# Designing a minibinder against ribosomal silencing factor RsfS

The target is ribosomal silencing factor RsfS from Chloroflexota: MLIYTIYFDCIYNYINNMIEKDTKKQYENLAKLAVEVASDRLGSDIVLLDTSEVSSFSDYFVIISAETDRHIDSIANDITRVIRDQKIHRTHKEGSGNGGWMILEFSGLVVHIFKKNIRQYYDLEGLWNRAKEILRIQ

We start from this 79-residue minibinder: MSDPDRWEPLPARGRDPEGRLWLVLRRGDVEVVFSAATEIALESMLLAIGLDPADLPDLDPDATAPDPAAPGRPRLPRR

Predicted complex (target, then binder):
Amino acid sequence: MLIYTIYFDCIYNYINNMIEKDTKKQYENLAKLAVEVASDRLGSDIVLLDTSEVSSFSDYFVIISAETDRHIDSIANDITRVIRDQKIHRTHKEGSGNGGWMILEFSGLVVHIFKKNIRQYYDLEGLWNRAKEILRIQ
Amino acid sequence: MSDPDRWEPLPARGRDPEGRLWLVLRRGDVEVVFSAATEIALESMLLAIGLDPADLPDLDPDATAPDPAAPGRPRLPRR
């Protein structure tokens, strides 16, 4: 009786994990995790966008402002590590902290980290009317 | 009618000898070169600044990549 119950619970949890593996939902959870990491590292103006209707490659963007070149690098490293702990590997990194704009690719999730002046230069405020804003942290 | 306050792609994009994608963008009198190793990175850069990747010019195999001194970096306004 007890062995049967324990075995059933293990199978039940495994099946539920497989059933809940929606690729889009998986990347939404990773995107929210990236938002949390960025916020904990004192990133600002953090926006999570559903880009699935406008991007051919990605379901979510996370947009983050940072104060300095080293702050960009710090946020990028922590996001990469925390998502890797979820068994998802970064597929590409474009740009750099000293360039003021860094992009982290995780397939269905793309993370953008801008130095504040670079974000203002490109005037991003009107860009996300084509994507659904899910959350924003000042 | 073009909007001088918006970024627009110029009819200049291709691949450099290392295989990186490049694209010239313009806003008013300012031109910037975006360069990326992957289509995902280039698409995401364009979407982030409000451009539709479907509006890009076709790749020109004969085009020469712009001077690498300023790829993918904005010129900050002087203060």
């Amino acid at each position: 009786m007890l062995i049967y119950t324990i075995y059933f619970d293990c199978i039940y949890n495994y099946i539920n994990n497989m059933i809940e593996k929606d690729t889009k939902k998986q990347y939404e959870n990773l995107a929210k995790l990236a938002v949390e990491v960025a916020s904990d590292r004192l990133g600002s103006d953090i926006v999570l966008l559903d880009t699935s209707e406008v991007s051919s490659f990605s379901d979510y963007f996370v947009i983050i402002s940072a104060e300095t070149d080293r702050h960009i690098d710090s946020i990028a490293n922590d996001i990469t590590r925390v998502i890797r702990d979820q068994k998802i590997h970064r597929t590409h990194k474009e740009g750099s902290g000293n360039g003021g704009w860094m992009i982290l690719e995780f397939s269905g999730l793309v993370v953008h980290i801008f130095k504040k002046n670079i974000r203002q230069y490109y005037d991003l405020e009107g860009l996300w009317n084509r994507a659904k804003e899910i959350l924003r942290i000042q | 009618m073009s909007d001088p306050d918006r970024w627009e792609p110029l009819p200049a994009r291709g691949r450099d000898p290392e295989g990186r994608l490049w694209l010239v963008l313009r806003r008013g009198d300012v031109e910037v070169v975006f360069s990326a190793a992957t289509e995902i990175a280039l698409e995401s850069m364009l979407l982030a600044i409000g451009l539709d990747p479907a509006d890009l010019p076709d790749l020109d195999p004969d085009a020469t990549a712009p001077d690498p001194a300023a790829p993918g970096r904005p010129r900050l306004p002087r203060r």

Every effect described here rests on a model's rating of a predicted interface, so structures and outcomes alike are computed rather than measured.

1. We begin by changing the binder's serine 44 to lysine, at a helix position that rests against target Phe61. The substitution is predicted to compromise affinity severely, and the binder has no reliable placement. A long, charged side chain probably fits poorly against this aromatic surface. We keep the starting design.

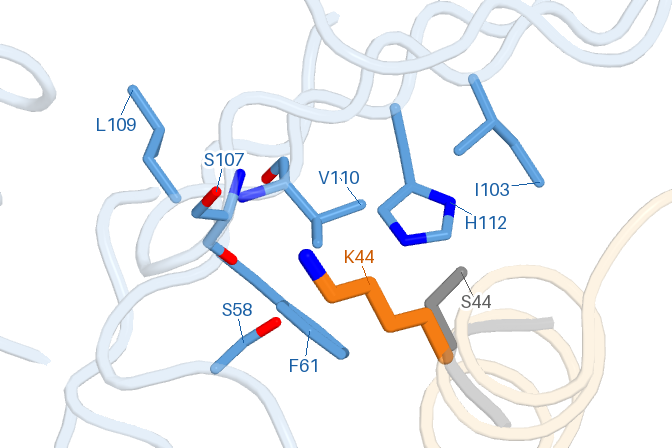
Serine 44 (gray, old) to lysine (orange, new), overlaid on the earlier pose, with target residues including Phe61, Ile103 and Val110 in blue. Dashes in these pictures mark polar contacts in a single prediction; only those that persist from model to model count as bonds in the text.

2. Next come alanine 37 to serine and isoleucine 40 to serine. The alanine, in a loop, hydrogen-bonds through its backbone to target Glu94; the isoleucine, on the helix, touches target Phe57 and Glu105. Predicted affinity after the pair: improved. Binder Ser37 adds hydrogen bonds to target His92 and Glu94, and binder Ser40 bonds to target Glu105, although binder Thr38 stops doing so. Small hydroxyl-bearing residues seem to suit this polar patch, though we cannot divide the credit. Both carry forward.

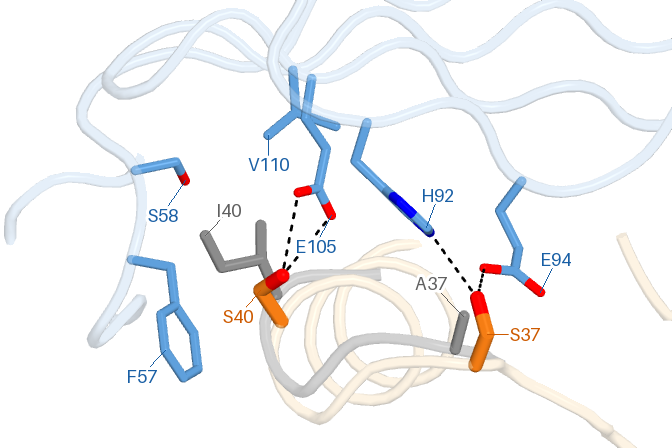
Alanine 37 and isoleucine 40 to serine, with target Phe57, His92, Glu94 and Glu105.

3. On the helix, we change glutamate 39 to isoleucine and alanine 48 to tryptophan. The glutamate grazes target Phe57; the alanine lies against target Trp101. Relative to the running best, this variant is predicted to be a far poorer binder. No dependable pose emerges, perhaps because tryptophan crowds the aromatic surface opposite it. Neither substitution stays.

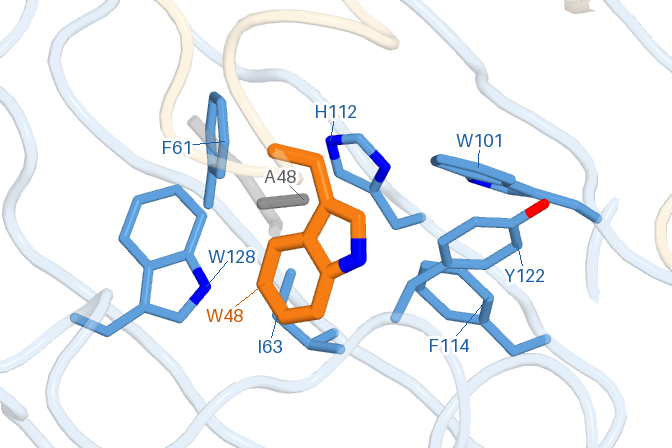
Alanine 48 to tryptophan, with target Phe61, Trp101 and His112.

4. Now take glutamate 43 to arginine with alanine 48 to methionine. The glutamate reaches from the helix to hydrogen-bond with target Ser55 and Ser56, while the alanine meets target Trp101. The pair is predicted to compromise affinity. Methionine reaches further, to target Phe61, Ile63 and Phe114 among others, but arginine loses the serine bonds. That loss may outweigh the added packing, or the methionine may itself be too bulky. We drop both.

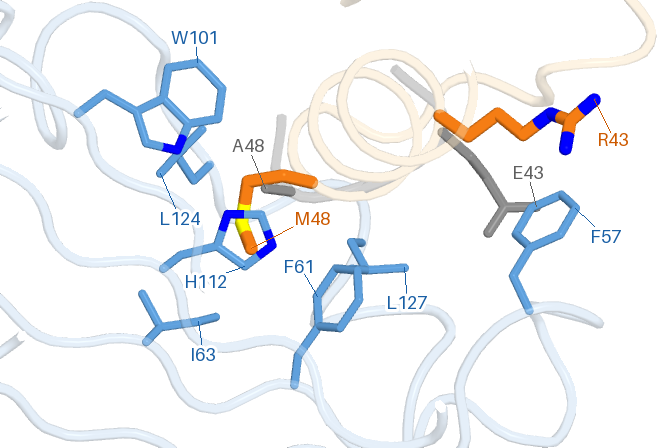
Glutamate 43 to arginine and alanine 48 to methionine, with target Phe57, Phe61 and Trp101.

5. Arginine 73 to alanine alters a binder loop residue with no lasting target contact. Predicted affinity after this substitution: improved. The alanine only brushes target Gly99, Trp101 and Tyr122, but binder Trp7 gains a hydrogen bond to the backbone of target Tyr122. Removing a long, charged side chain may let the nearby loops settle. This becomes the running best.

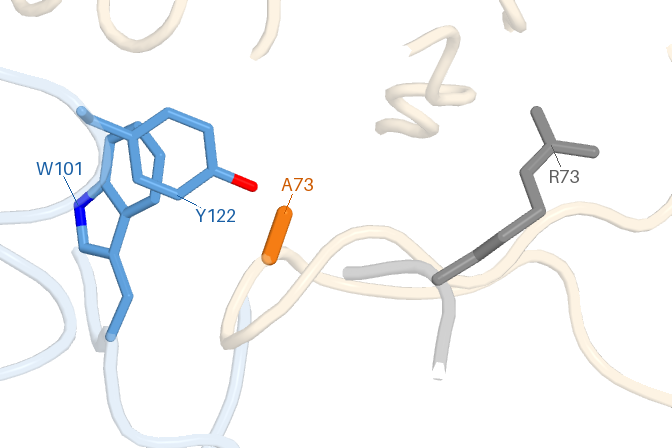
Arginine 73 to alanine, with the old binder overlaid on the new pose beside target Trp101 and Tyr122.

6. Back on the helix, isoleucine 49 to serine replaces a residue that leans on target Tyr122. Relative to the running best, we get a poorer predicted binder. Serine hardly reaches target Trp101, Tyr122 and Leu124, and binder Trp7 loses its new hydrogen bond. This hydrophobic patch probably needs a nonpolar partner, so we retain isoleucine.

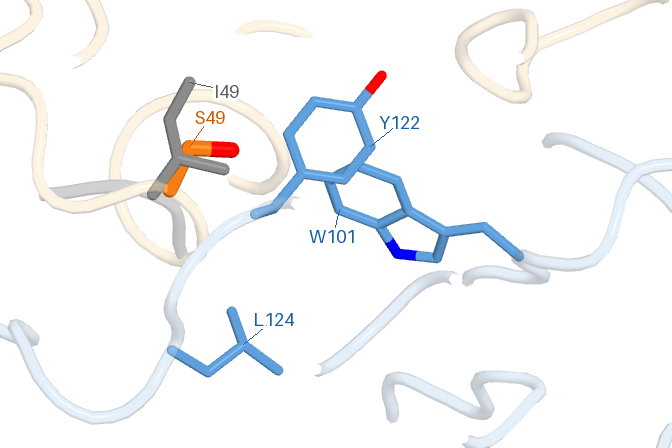
Isoleucine 49 to serine, with target Trp101, Tyr122 and Leu124.

7. Phenylalanine 34 to tyrosine adds a hydroxyl to a strand residue nestled against target Trp101 and Tyr122. The substitution is predicted to weaken binding. The ring gives up both contacts and merely skims target Glu94 and Ile103, suggesting that the hydroxyl is hard to accommodate. Phenylalanine stays.

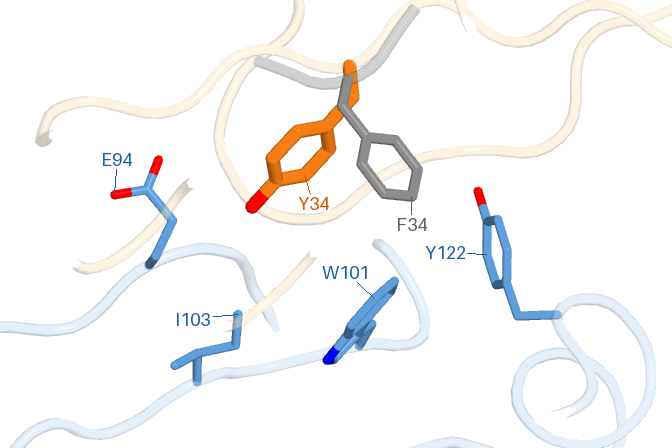
Phenylalanine 34 to tyrosine, with target Glu94, Trp101, Ile103 and Tyr122.

8. This variant combines phenylalanine 34 to tyrosine with arginine 27 to aspartate. The arginine, on the preceding strand, hydrogen-bonds to the backbone of target Tyr121. Predicted affinity after both: sharply reduced. The aspartate bonds to target Tyr121 and the new tyrosine to target Tyr122, but the backbone bond and aromatic packing disappear. Since tyrosine alone costs less, aspartate probably adds harm, perhaps by repelling target Asp123. We keep neither.

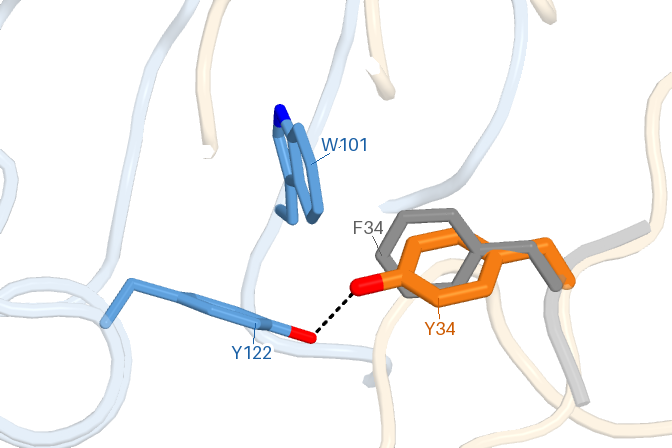
Phenylalanine 34 to tyrosine, with target Trp101 and Tyr122.

9. Consider threonine 38 to asparagine with serine 40 to aspartate. The loop threonine touches target His92; the serine touches target Phe57 and bonds to target Glu105. Relative to the running best, the pair makes a much poorer predicted binder, with no trustworthy pose. Repulsion between the aspartate and target Glu105 is a plausible cause. Both are discarded.

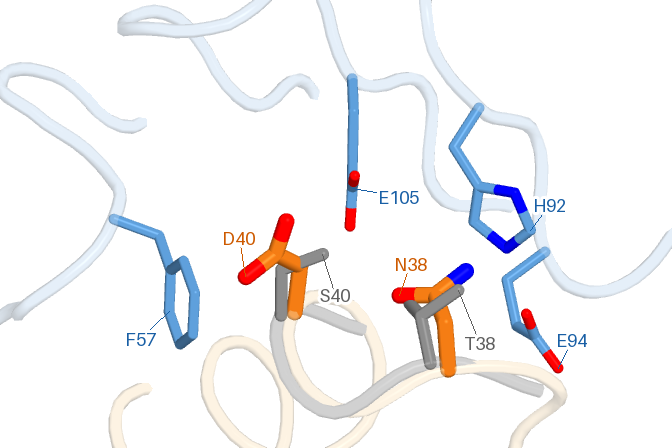
Threonine 38 to asparagine and serine 40 to aspartate, overlaid on the earlier pose near target Phe57, His92 and Glu105.

10. We turn to alanine 36 to methionine and alanine 48 to glycine. The first alanine, on a strand, grazes target Glu94; the second contacts target Trp101. These substitutions are predicted to compromise affinity greatly, and the complex cannot be modelled with confidence. Methionine may crowd the interface, while glycine may cost packing and loosen the helix. Both alanines remain.

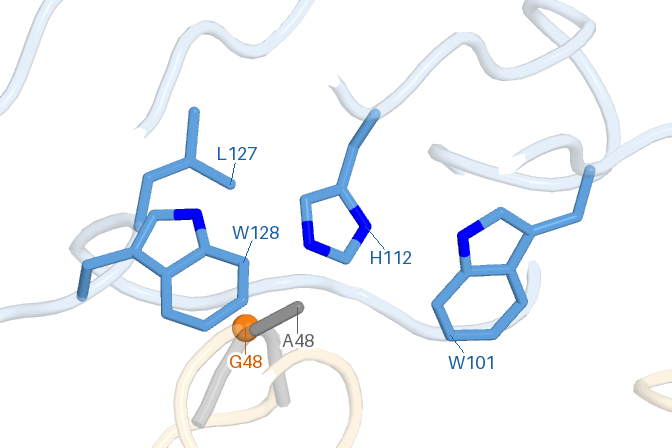
Alanine 48 to glycine, with target Trp101, His112, Leu127 and Trp128.

11. Next are arginine 27 to lysine and leucine 47 to methionine. The arginine bonds to the backbone of target Tyr121; the helix leucine sits against target Val54, Ser55 and Phe61. Predicted affinity afterward: reduced. Lysine trades the backbone bond for a salt bridge with target Asp123, and methionine additionally reaches target Thr51. However, binder Glu43 loses its bonds to target Ser55 and the Ser56 backbone, which may matter more. The running best stands.

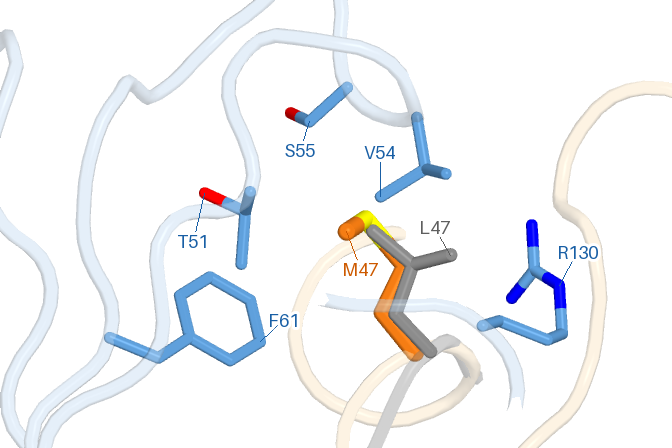
Leucine 47 to methionine, with target Thr51, Val54, Ser55 and Phe61.

12. In the binder's loops, we try serine 37 to proline and leucine 51 to tyrosine. The serine bonds to target His92 and Glu94; the leucine just reaches target Arg130. Against the running best, this variant is predicted to bind far more weakly. It has no convincing pose. Proline lacks both a hydroxyl and a backbone amide hydrogen, so it probably breaks the serine's bonds. Neither change carries forward.

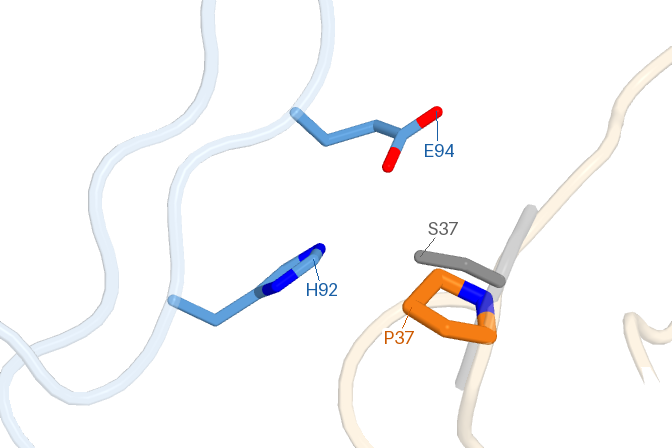
Serine 37 to proline, with target His92 and Glu94.

13. Serine 37 to arginine and serine 40 to isoleucine replace the hydroxyls that bond to target His92, Glu94 and Glu105. The pair is predicted to lower affinity. The backbone bond to target Glu94 survives, but the hydroxyl bonds vanish, and binder Glu43 again lets go of target Ser55. This supports the idea that the patch prefers small polar partners. We keep the serines.

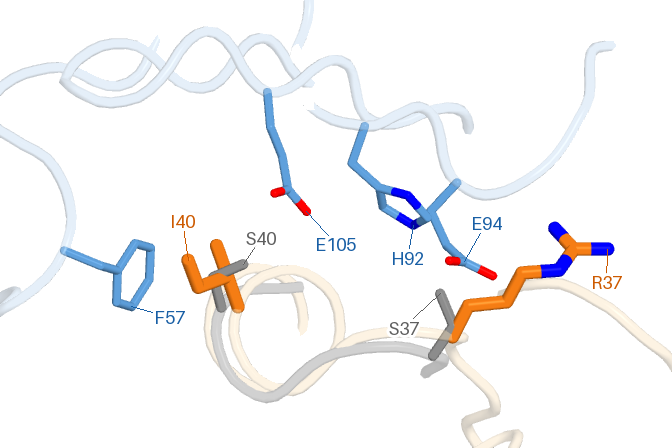
Serine 37 to arginine and serine 40 to isoleucine, with target Phe57, His92, Glu94 and Glu105.

14. Now we change leucine 25 to valine and leucine 51 to valine. The first, on a strand, has no persistent target contact; the second brushes target Arg130. Predicted affinity after these substitutions: improved. Neither valine steadily touches the target, and although binder Met45 gains contact with target Glu94, the contacts do not really explain the gain. Both valines join the running best.

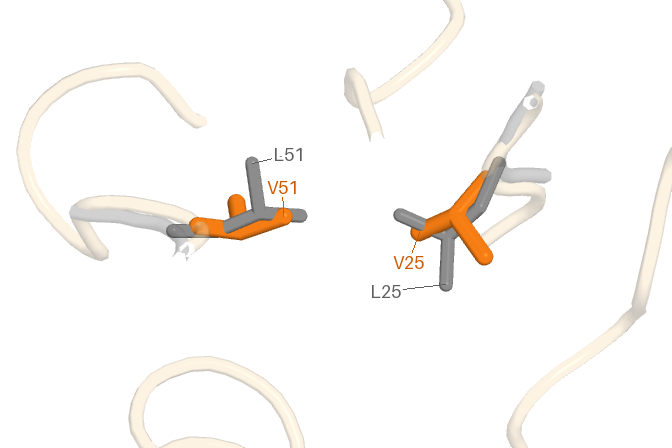
Leucines 25 and 51 to valine, with no target residue near enough to draw.

15. Take glutamate 39 to glutamine with valine 51 to phenylalanine. The glutamate now rests on target Phe57, while the valine makes no regular contact. Relative to the running best, the variant is a poorer predicted binder. Glutamine leaves target Phe57, phenylalanine only grazes target Arg130, and binder Glu43 loses its bonds to target Ser55 and the Ser56 backbone. A looser hold on that target loop is the likely reason. We drop both.

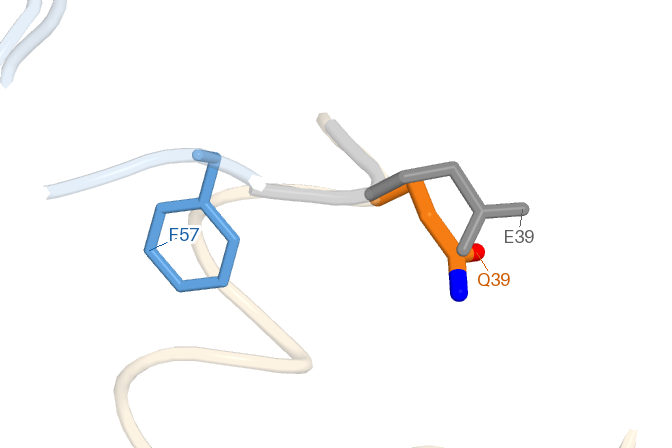
Glutamate 39 to glutamine, with target Phe57.

16. This variant combines glutamate 18 to aspartate in a loop, valine 30 to glutamate on a strand, and leucine 46 to valine and isoleucine 49 to valine on the helix. Binder Glu18 and Leu46 lack stable target contacts, binder Val30 skims target Tyr121, and binder Ile49 meets target Trp101 and Tyr122. Together, the substitutions are predicted to boost affinity. Binder Glu30 lies against target Tyr121 and hydrogen-bonds to it, while binder Val49 retains contact with target Tyr122, now joined by binder Val32. Better engagement of these tyrosines may explain the gain, though no substitution is isolated. We keep all four.

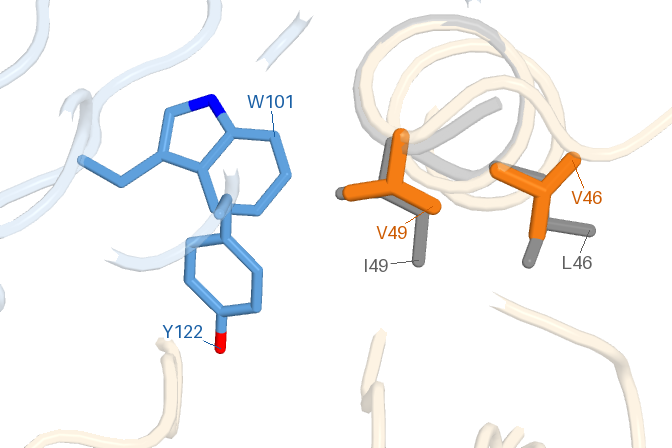
Leucine 46 and isoleucine 49 to valine, with target Trp101 and Tyr122.

Variant 16 is the overall best, with a confidently modelled interface and far better predicted binding than the start: MSDPDRWEPLPARGRDPDGRLWLVVRRGDEEVVFSASTESALESMVLAVGVDPADLPDLDPDATAPDPAAPGAPRLPRR

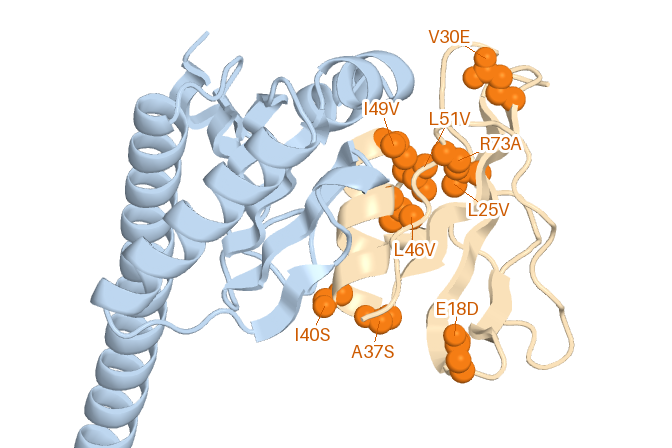
The final complex, with the target pale blue, the binder pale orange and side chains that differ from the start as orange spheres.

So what does RsfS want from a binder? The predictions favor a nonpolar center, with binder Phe34, Met45, Ala48 and valine or isoleucine at 49 covering the patch around target Trp101 and Tyr122. Beside it, a small Ser44 and a hydrophobic Leu47 on the binder meet target Phe61.

Around that center, they favor well-placed hydrogen bonds. Binder Ser37 and Ser40 serve target His92, Glu94 and Glu105; binder Glu43 holds target Ser55 and Ser56; and binder Trp7, Arg27 and Glu30 engage target Tyr121 and Tyr122.

In the binder, the predictions disfavor lysine at 44, tyrosine at 34 and serine at 49. With less certainty, because the substitutions come in pairs, they also argue against aspartate at 27 or 40, proline at 37, and replacing Ala48. Extra contacts alone are a poor guide: every modelled variant that loses the bond from binder Glu43 to target Ser55 is predicted to bind more weakly, whatever it gains elsewhere.